Interviewer: The target is a bacterial ABM domain-containing protein: MTAGPLPPTAVIRVSRGNFDPVRFPEVQEMSVAISHYLIPAIKALPGLISYYVGTSPDGSGVHVSIWETEEHAQQMDRLKVMIEDARRDGVKVGVTFTPIVNYPIDWTI

The starting antibody Fv, numbered sequentially along each chain, is: VH: QVQLQQSGPRLVRPSQTLSLTCAISGDSVTKSGSFWSWIRQSPSRGLEWLGRTFKGLTWHDDYAVSVKSRITVNPDTSRNQFTLQLNSVTPEDTALYYCAREENDKFDFRFYFDYWGQGTLVTVSS VL: QSALTQPASVSGSPGQSITISCTGTSSDVGGFALVSWYQQHPDKAPKVLLYEASKRPSGVSSRFSGSKSGNTASLTISGLQAEDQADYHCSSFGSNREWVFGGGTKLTVL

A model of the two together, with the target as the first chain:
């Protein structure tokens, strides 16, 4: 996505979920299914630097995204209804979500 | 090749429900990344997006605020089609109605309506 | 209901370039990278010309180009031809998860 250094205003947005490890294959399938409607909407937002999604067989998953500014990261609020759709799909397979947190970047390497 | 074929009555009385059907060939209504929309066109308001349905893990829908209290868009997986229901119609709902597909791939975004039905002119009149 | 402003009509002569504007708000055109342009000939469904403000689907002539700055998107048609006489609609994704359209522009080729 980007190859250059991050702007000094860059922000990390984290959304995490937990689930029973026995349901890992179901959670992976859900993650793929929701990507088909989340990715287009997220990519439409200006200021997105990168977006990563991971699911651990140990029973956790994460969406990590990097934005040019805090204001850019807050644009995810414009997608609140779609994010609620994705959370409902996640709850159907037993995912429990934690509050979303934005972190100003302290350092990079 | 994807083809959308519309059907339904062309005359509806005020206060009744407008119902239209869009049959899909060359694609599946359940395909991940496909969004199934209804759009109408009138001389006074131009093109007007009404709503859509799509399959994530479950079925989801989005409706335009202007019609949200009256609209339902339903998939029918057994017949590979989707329907529009617009309740409590008035003459202002007279329009040319289109169904349309928006295709999105997680690696190749196509944020536009690439296939449209042939259009159905619906008149709301007593 | 139209949320995007387009001129009602525009005209040009064969061979000229013309530009059609589409003005919205920070909640749609300005806030998303999802402006599309459609050409509609009489009695036909709209056909996409541009998406993401400036990208052309396969099979669309390079005479059609687009740009976006702030809350305004523009469609430019170069080398105007008689077949370009049609209605042109812009659309944008909006913050309410709605697609909004402009009121449409009638292009007359003189």
């Amino acid at each position: 996505m980007t190859a250059g250094p991050l702007p000094p205003t860059a922000v990390i947005r984290v959304s995490r979920g937990n689930f029973d490890p026995v349901r890992f294959p179901e959670v992976q399938e859900m993650s793929v299914a929701i990507s088909h409607y989340l990715i287009p909407a997220i990519k439409a937002l200006p200021g997105l630097i990168s977006y990563y999604v991971g699911t651990s067989p140990d029973g956790s998953g994460v969406h990590v995204s990097i934005w040019e500014t805090e204001e850019h990261a807050q644009q995810m609020d414009r997608l609140k209804v779609m994010i609620e759709d994705a959370r409902r799909d996640g709850v159907k397979v037993g995912v429990t979500f934690t509050p979303i947190v934005n972190y100003p970047i302290d350092w990079t390497i | 090749q994807v083809q959308l074929q519309q059907s339904g009555p062309r005359l509806v009385r005020p206060s009744q429900t407008l119902s239209l059907t869009c049959a899909i060939s060359g694609d599946s209504v359940t395909k991940s990344g496909s969004f199934w929309s209804w759009i109408r066109q009138s001389p006074s308001r131009g093109l007007e997006w009404l709503g859509r349905t799509f399959k994530g893990l479950t079925w989801h829908d989005d409706y335009a605020v202007s019609v949200k209290s009256r609209i339902t868009v339903n998939p029918d997986t057994s017949r590979n089609q989707f329907t529009l229901q617009l309740n409590s119609v008035t003459p202002e709902d007279t329009a040319l109605y289109y169904c349309a597909r928006e295709e999105n791939d997680k690696f190749d975004f196509r944020f536009y309506f690439d296939y449209w039905g042939q259009g159905t002119l619906v008149t709301v009149s007593s | 209901q139209s949320a995007l402003t387009q001129p009602a009509s525009v005209s040009g002569s064969p061979g000229q370039s013309i530009t059609i504007s589409c003005t919205g708000t920070s909640s749609d055109v300005g806030g998303f990278a999802l402006v599309s342009w459609y050409q509609q000939h009489p009695d036909k469904a709209p056909k996409v010309l541009l998406y993401e403000a400036s990208k052309r689907p396969s099979g669309v002539s390079s005479r059609f180009s687009g740009s976006k700055s702030g809350n305004t998107a523009s469609l430019t048609i170069s080398g105007l031809q008689a077949e370009d006489q049609a209605d042109y609609h812009c659309s944008s994704f909006g913050s309410n998860r709605e697609w909004v359209f402009g009121g449409g522009t009638k292009l007359t080729v003189l």

Designer: Every structure and outcome here comes from a prediction, and none is confirmed by experiment.

Interviewer: Does the first trial, VH K106→R + VL R97→K, damage the interface?

Designer: Yes, predicted binding suffers. VH K106 originally rests against target H36 and I39. VL R97 lies against target V81 and M82, hydrogen-bonds to the V81 backbone and forms a salt bridge with D85. Both edits keep the positive charge, yet no reliable pose emerges, suggesting that charge alone is insufficient. The starting design remains the template, our running best.

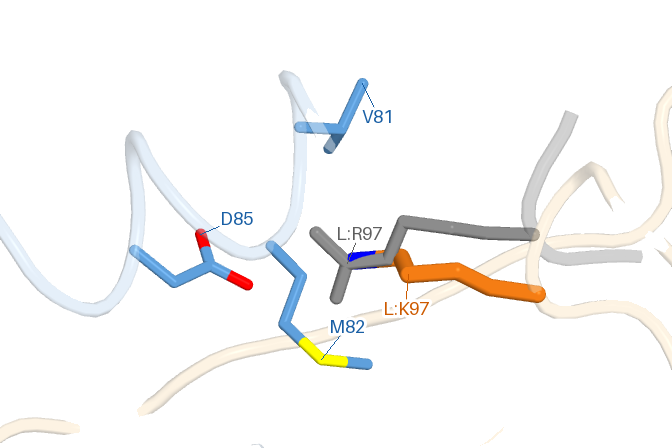
VL R97→K beside target V81, M82 and D85, with the old side chain gray, the new one orange and the target blue. These views use one predicted model apiece and draw its polar contacts as dashes; the text follows the consensus of the predictions, so the two can differ.

Interviewer: Should VH N104→L + VL R97→K be considered a gain-of-binding variant?

Designer: No, it is predicted to lose heavily. VH N104 touches target P40. Leucine might seem suited to that nonpolar ring, but the new pose is uncertain, and its effect cannot be separated from the lysine's.

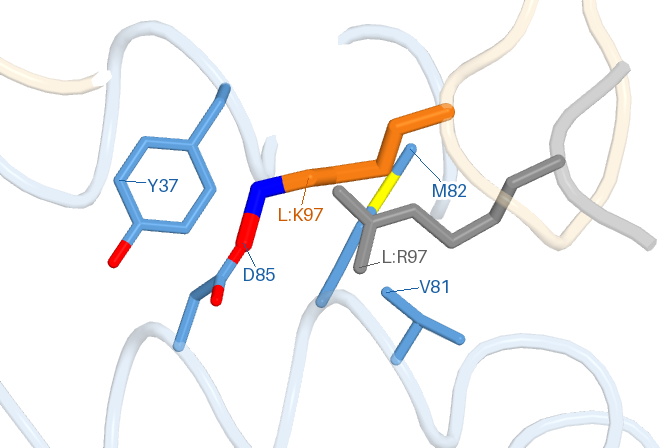
VL R97→K with target Y37, V81, M82 and D85.

Interviewer: In what direction, if any, would VH F54→Y + VL R97→K move binding?

Designer: Sharply downward, in the prediction. VH F54 sits against target Y37. Tyrosine adds a hydroxyl that may be costly to bury, though there is no dependable structure to check this against.

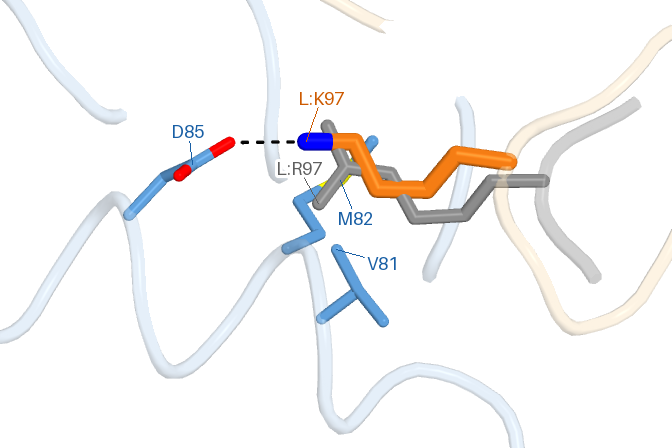
VL R97→K near target V81, M82 and D85.

Interviewer: Could VH H60→Q + VH F111→I give a tighter hold?

Designer: No, a much looser hold is expected. VH H60 touches target Y37 and D85 and hydrogen-bonds to D89, while VH F111 meets target P40. Removing both rings may cost flat packing surface, but the new contacts are unresolved.

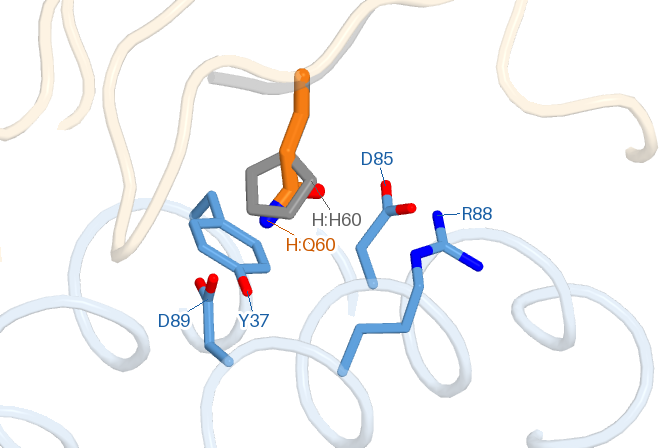
VH H60→Q laid onto the template's pose, with target Y37, D85, R88 and D89.

Interviewer: Does VH L57→N + VL R97→M improve binding, or is it a liability?

Designer: It's a large predicted liability, with no settled pose. VH L57 contacts target M30 and D89, and its backbone bonds to D89. Polar asparagine probably suits M30 less well, and methionine at VL 97 cannot form arginine's salt bridge.

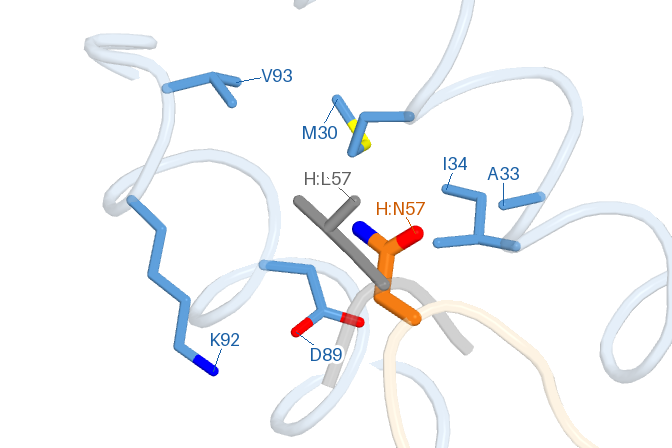
VH L57→N among target M30, A33, D89 and K92.

Interviewer: Would VH S32→D + VH F54→S + VH G56→E + VH L57→I harm the interface?

Designer: Yes, modelled binding suffers badly. In the template, VH S32 meets target H36, and VH G56 grazes target A33, Y37 and D89. Glutamate could repel D89, while serine at VH 54 removes the ring against Y37. Without a trustworthy pose, none of the four edits can be singled out.

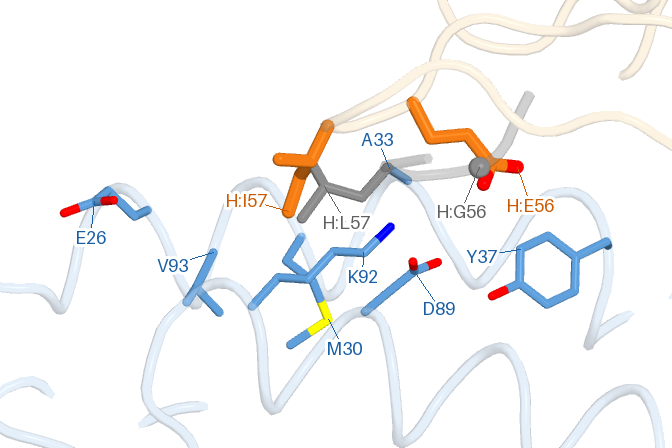
VH L57→I and VH G56→E with target M30, A33, Y37 and D89.

Interviewer: Does VH F54→Y + VL F32→L count as a gain?

Designer: No, the computed loss is large. VL F32 lies against target L45 and R78, and leucine offers them less surface. The variant cannot be placed reliably, so the added hydroxyl at VH 54 is an equally possible cause.

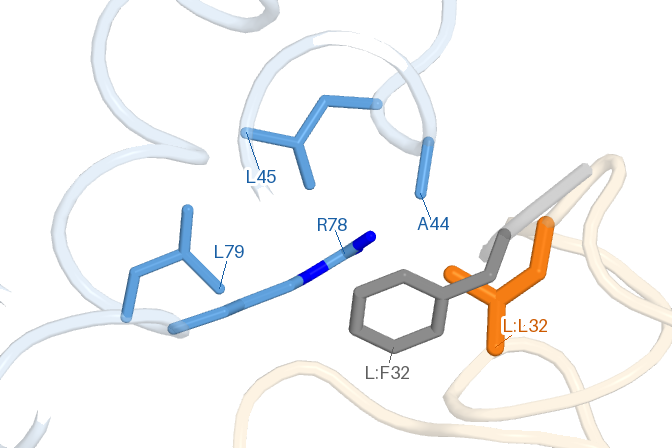
VL F32→L laid onto the template's pose, with target A44, L45, R78 and L79.

Interviewer: Which way would VL F32→L + VL R97→K move binding?

Designer: Downward, by prediction. Both edits alter VL contacts along the target stretch from R78 to D85. Lysine lacks arginine's broad, flat hydrogen-bonding group and may struggle to serve both V81 and D85, although the pose is too uncertain to tell.

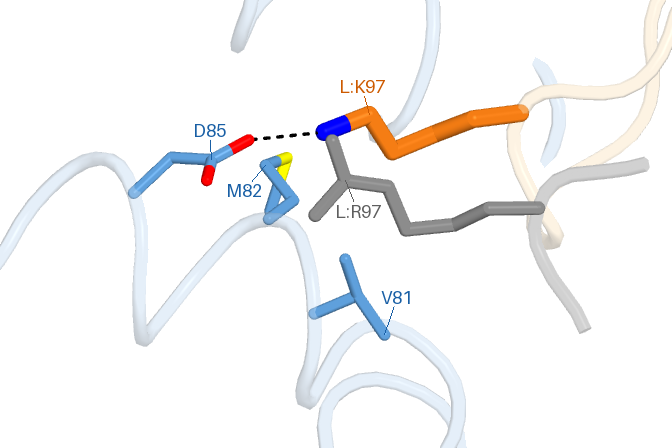
VL R97→K alongside target V81, M82 and D85.

Interviewer: Could VL G31→A + VL R97→K tighten the hold?

Designer: No, the modelled hold is looser, with no clear pose. The backbone of VL G31 bonds to target R78. Alanine allows fewer backbone shapes and might disturb that bond, but the lysine could also account for the loss.

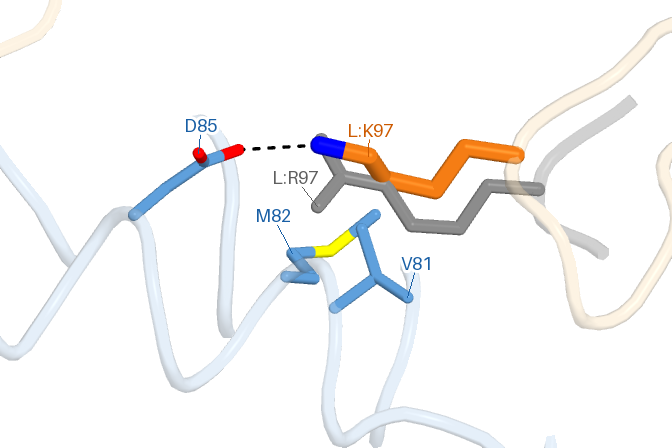
VL R97→K and target V81, M82 and D85.

Interviewer: Is VH V29→I + VH E103→D + VL F32→L + VL R97→K an improvement or a liability?

Designer: A predicted liability. Neither VH residue touches the target consistently in the template, and the variant's placement is unsure. The VL pair alone fares similarly, so the VH edits bring no evident rescue.

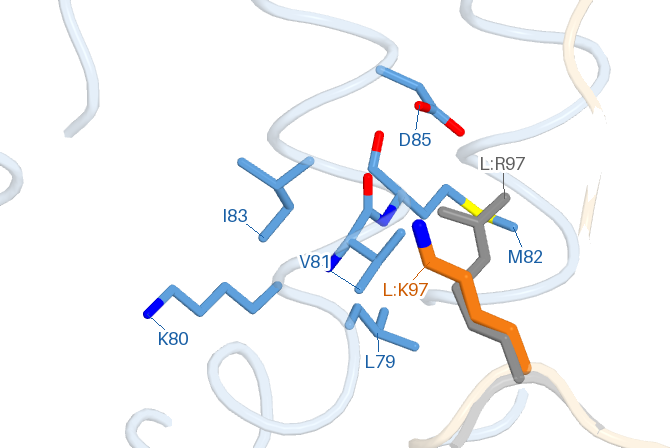
VL R97→K laid onto the template's pose, with target K80, V81, M82 and D85.

Interviewer: Does VH G33→L + VH F109→Y damage the interface?

Designer: Yes, binding is expected to suffer greatly. VH G33 just brushes target H36, and VH F109 rests on target P40 and K43. Leucine may crowd its loop, or the hydroxyl may lack a partner, but no firm pose distinguishes these possibilities.

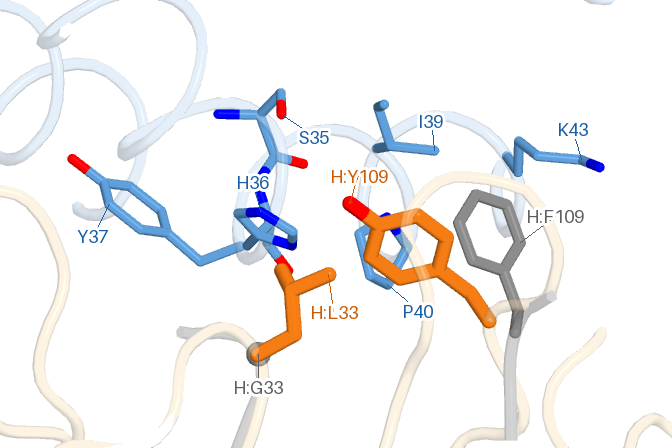
VH F109→Y and VH G33→L laid onto the template's pose, with target H36, P40 and K43.

Interviewer: Should VH S32→T + VH G56→A + VH F111→V + VL R97→Q be considered a gain-of-binding variant?

Designer: Yes, predicted binding gains greatly, and all four edits enter the template. VH T32 keeps target H36 and adds A33, while VH A56 settles against target A33 and Y37. Each adds a methyl group, plausibly filling space along that helix. VH V111 still meets target P40. VL Q97 gives up target V81 and the D85 salt bridge, touching A41 and M82.

The pose also shifts. VH N104 leaves target P40 and bonds to the H36 backbone, VL L34 reaches P40, and VH L57 loses its backbone bond to target D89. The credit belongs to the combination.

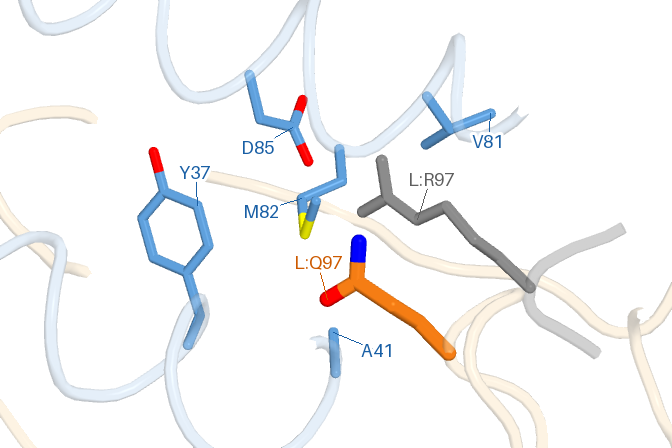
VL R97→Q with target Y37, A41, V81, M82 and D85.

Interviewer: In what direction would VH A56→Y + VL Q97→M move binding?

Designer: Far downward, as modelled, leaving no reliable pose. Tyrosine may be too bulky where alanine fits against target A33 and Y37. Methionine also removes the polar amide beside target A41 and M82.

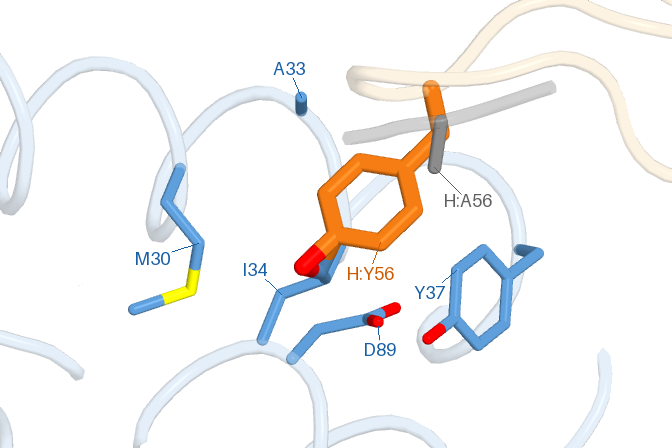
VH A56→Y among target M30, A33, Y37 and D89.

Interviewer: Could VH V111→F + VL F32→L give a tighter hold?

Designer: Yes, a tighter predicted hold, and this becomes the template. The restored VH F111 touches target P40 as valine does, perhaps covering it more fully. VL 32 now has no steady contact before or after the edit, which may explain why leucine is acceptable here.

Elsewhere, hydrogen bonds appear from VH T58 to target R88, VH H60 to target D85 and the VH D61 backbone to target K80, while some packing on target H36, Y37 and K92 is lost. The edited residues' own contacts do not explain the gain.

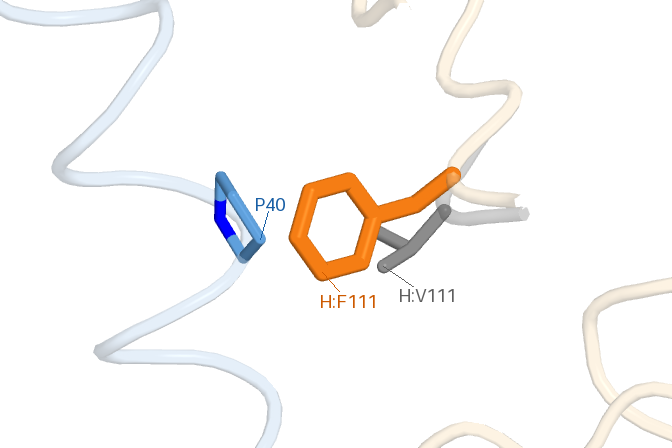
VH V111→F beside target P40.

Interviewer: Does VH T32→S + VH A56→G + VH E102→I + VL Q97→K improve binding, or is it a liability?

Designer: It's a major computed liability. VH S32 bonds to target H36 but loses A33, and VH G56 only skims the helix. VH 102 makes no steady contact either way. VL K97 trades glutamine's contacts in this template, with target L79 and A41, including a bond to the A41 backbone, for M82 and a D85 salt bridge. VH D61 and D62 also release target K80. The regained bridge apparently cannot offset the other changes.

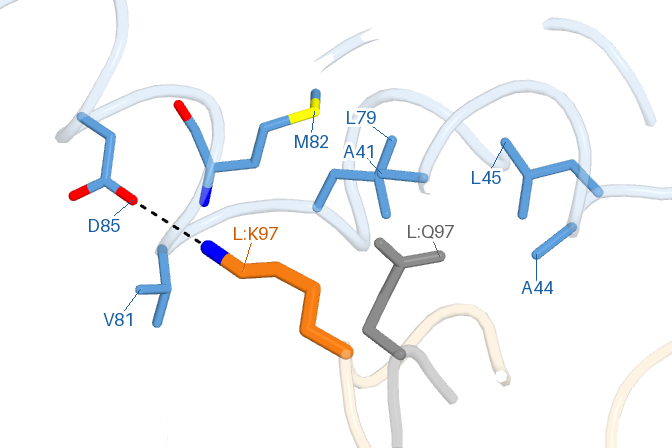
VL Q97→K with target A41, L79, M82 and D85.

Interviewer: Would VH K106→Q + VH F111→M + VL F93→H + VL S95→N damage the interface?

Designer: No, predicted binding holds about level, and the template stays. VH 106 moves from target H36 to V32, VH M111 keeps target P40, and VL 93 moves from target A44 to P40. VL N95 still bonds to the target's A44 backbone and adds packing on A44, L45 and L79. The VH links to target K80 disappear, so gains and losses may cancel.

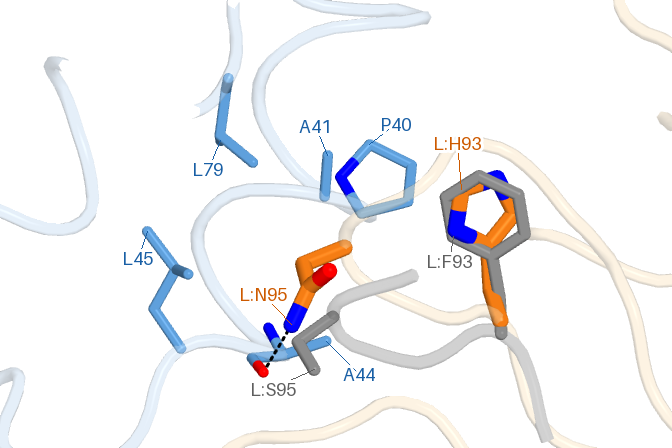
VL S95→N and VL F93→H, with the old binder laid onto the new pose, near target P40, A44, L45 and L79.

Interviewer: Which design comes out best overall?

Designer: The one carrying VH S32→T + VH G56→A + VL F32→L + VL R97→Q, with VH F111 restored. Its interface is confidently modelled, and its predicted binding is far better than at the start: VH: QVQLQQSGPRLVRPSQTLSLTCAISGDSVTKTGSFWSWIRQSPSRGLEWLGRTFKALTWHDDYAVSVKSRITVNPDTSRNQFTLQLNSVTPEDTALYYCAREENDKFDFRFYFDYWGQGTLVTVSS VL: QSALTQPASVSGSPGQSITISCTGTSSDVGGLALVSWYQQHPDKAPKVLLYEASKRPSGVSSRFSGSKSGNTASLTISGLQAEDQADYHCSSFGSNQEWVFGGGTKLTVL

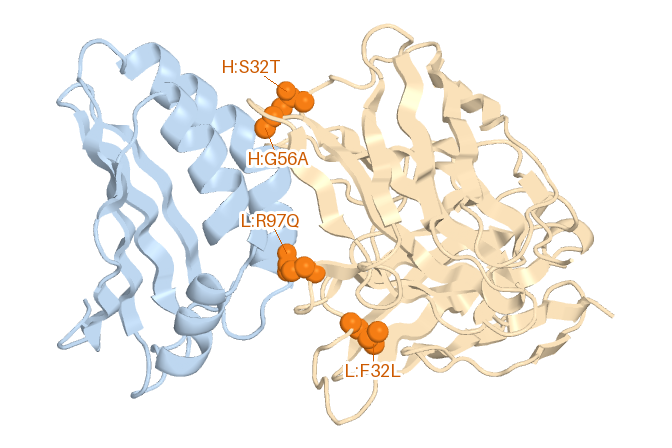
The final complex, with the target pale blue, the binder pale orange and side chains that differ from the start as orange spheres.

Interviewer: What does this target want from a binder?

Designer: The predictions favor close packing along the target helix from A33 to A44. That means small side chains at VH T32 and A56, aromatic VH F35 and F54 against target Y37, and nonpolar VH F109, VH F111 and VL L34 around target P40. They also favor polar partners, with VH T58 and H60 bonding to target R88 and D89, and acidic VH D62 and VL E52 pairing with target K80 and K43 respectively. At VL 97, they favor neutral glutamine reaching the target's A41 backbone.

They disfavor combinations with lysine or methionine at VL 97, bulky or acidic residues at VH 56, or replacements for VH F54, L57 or H60. Since no edit appears alone, each preference remains an inference.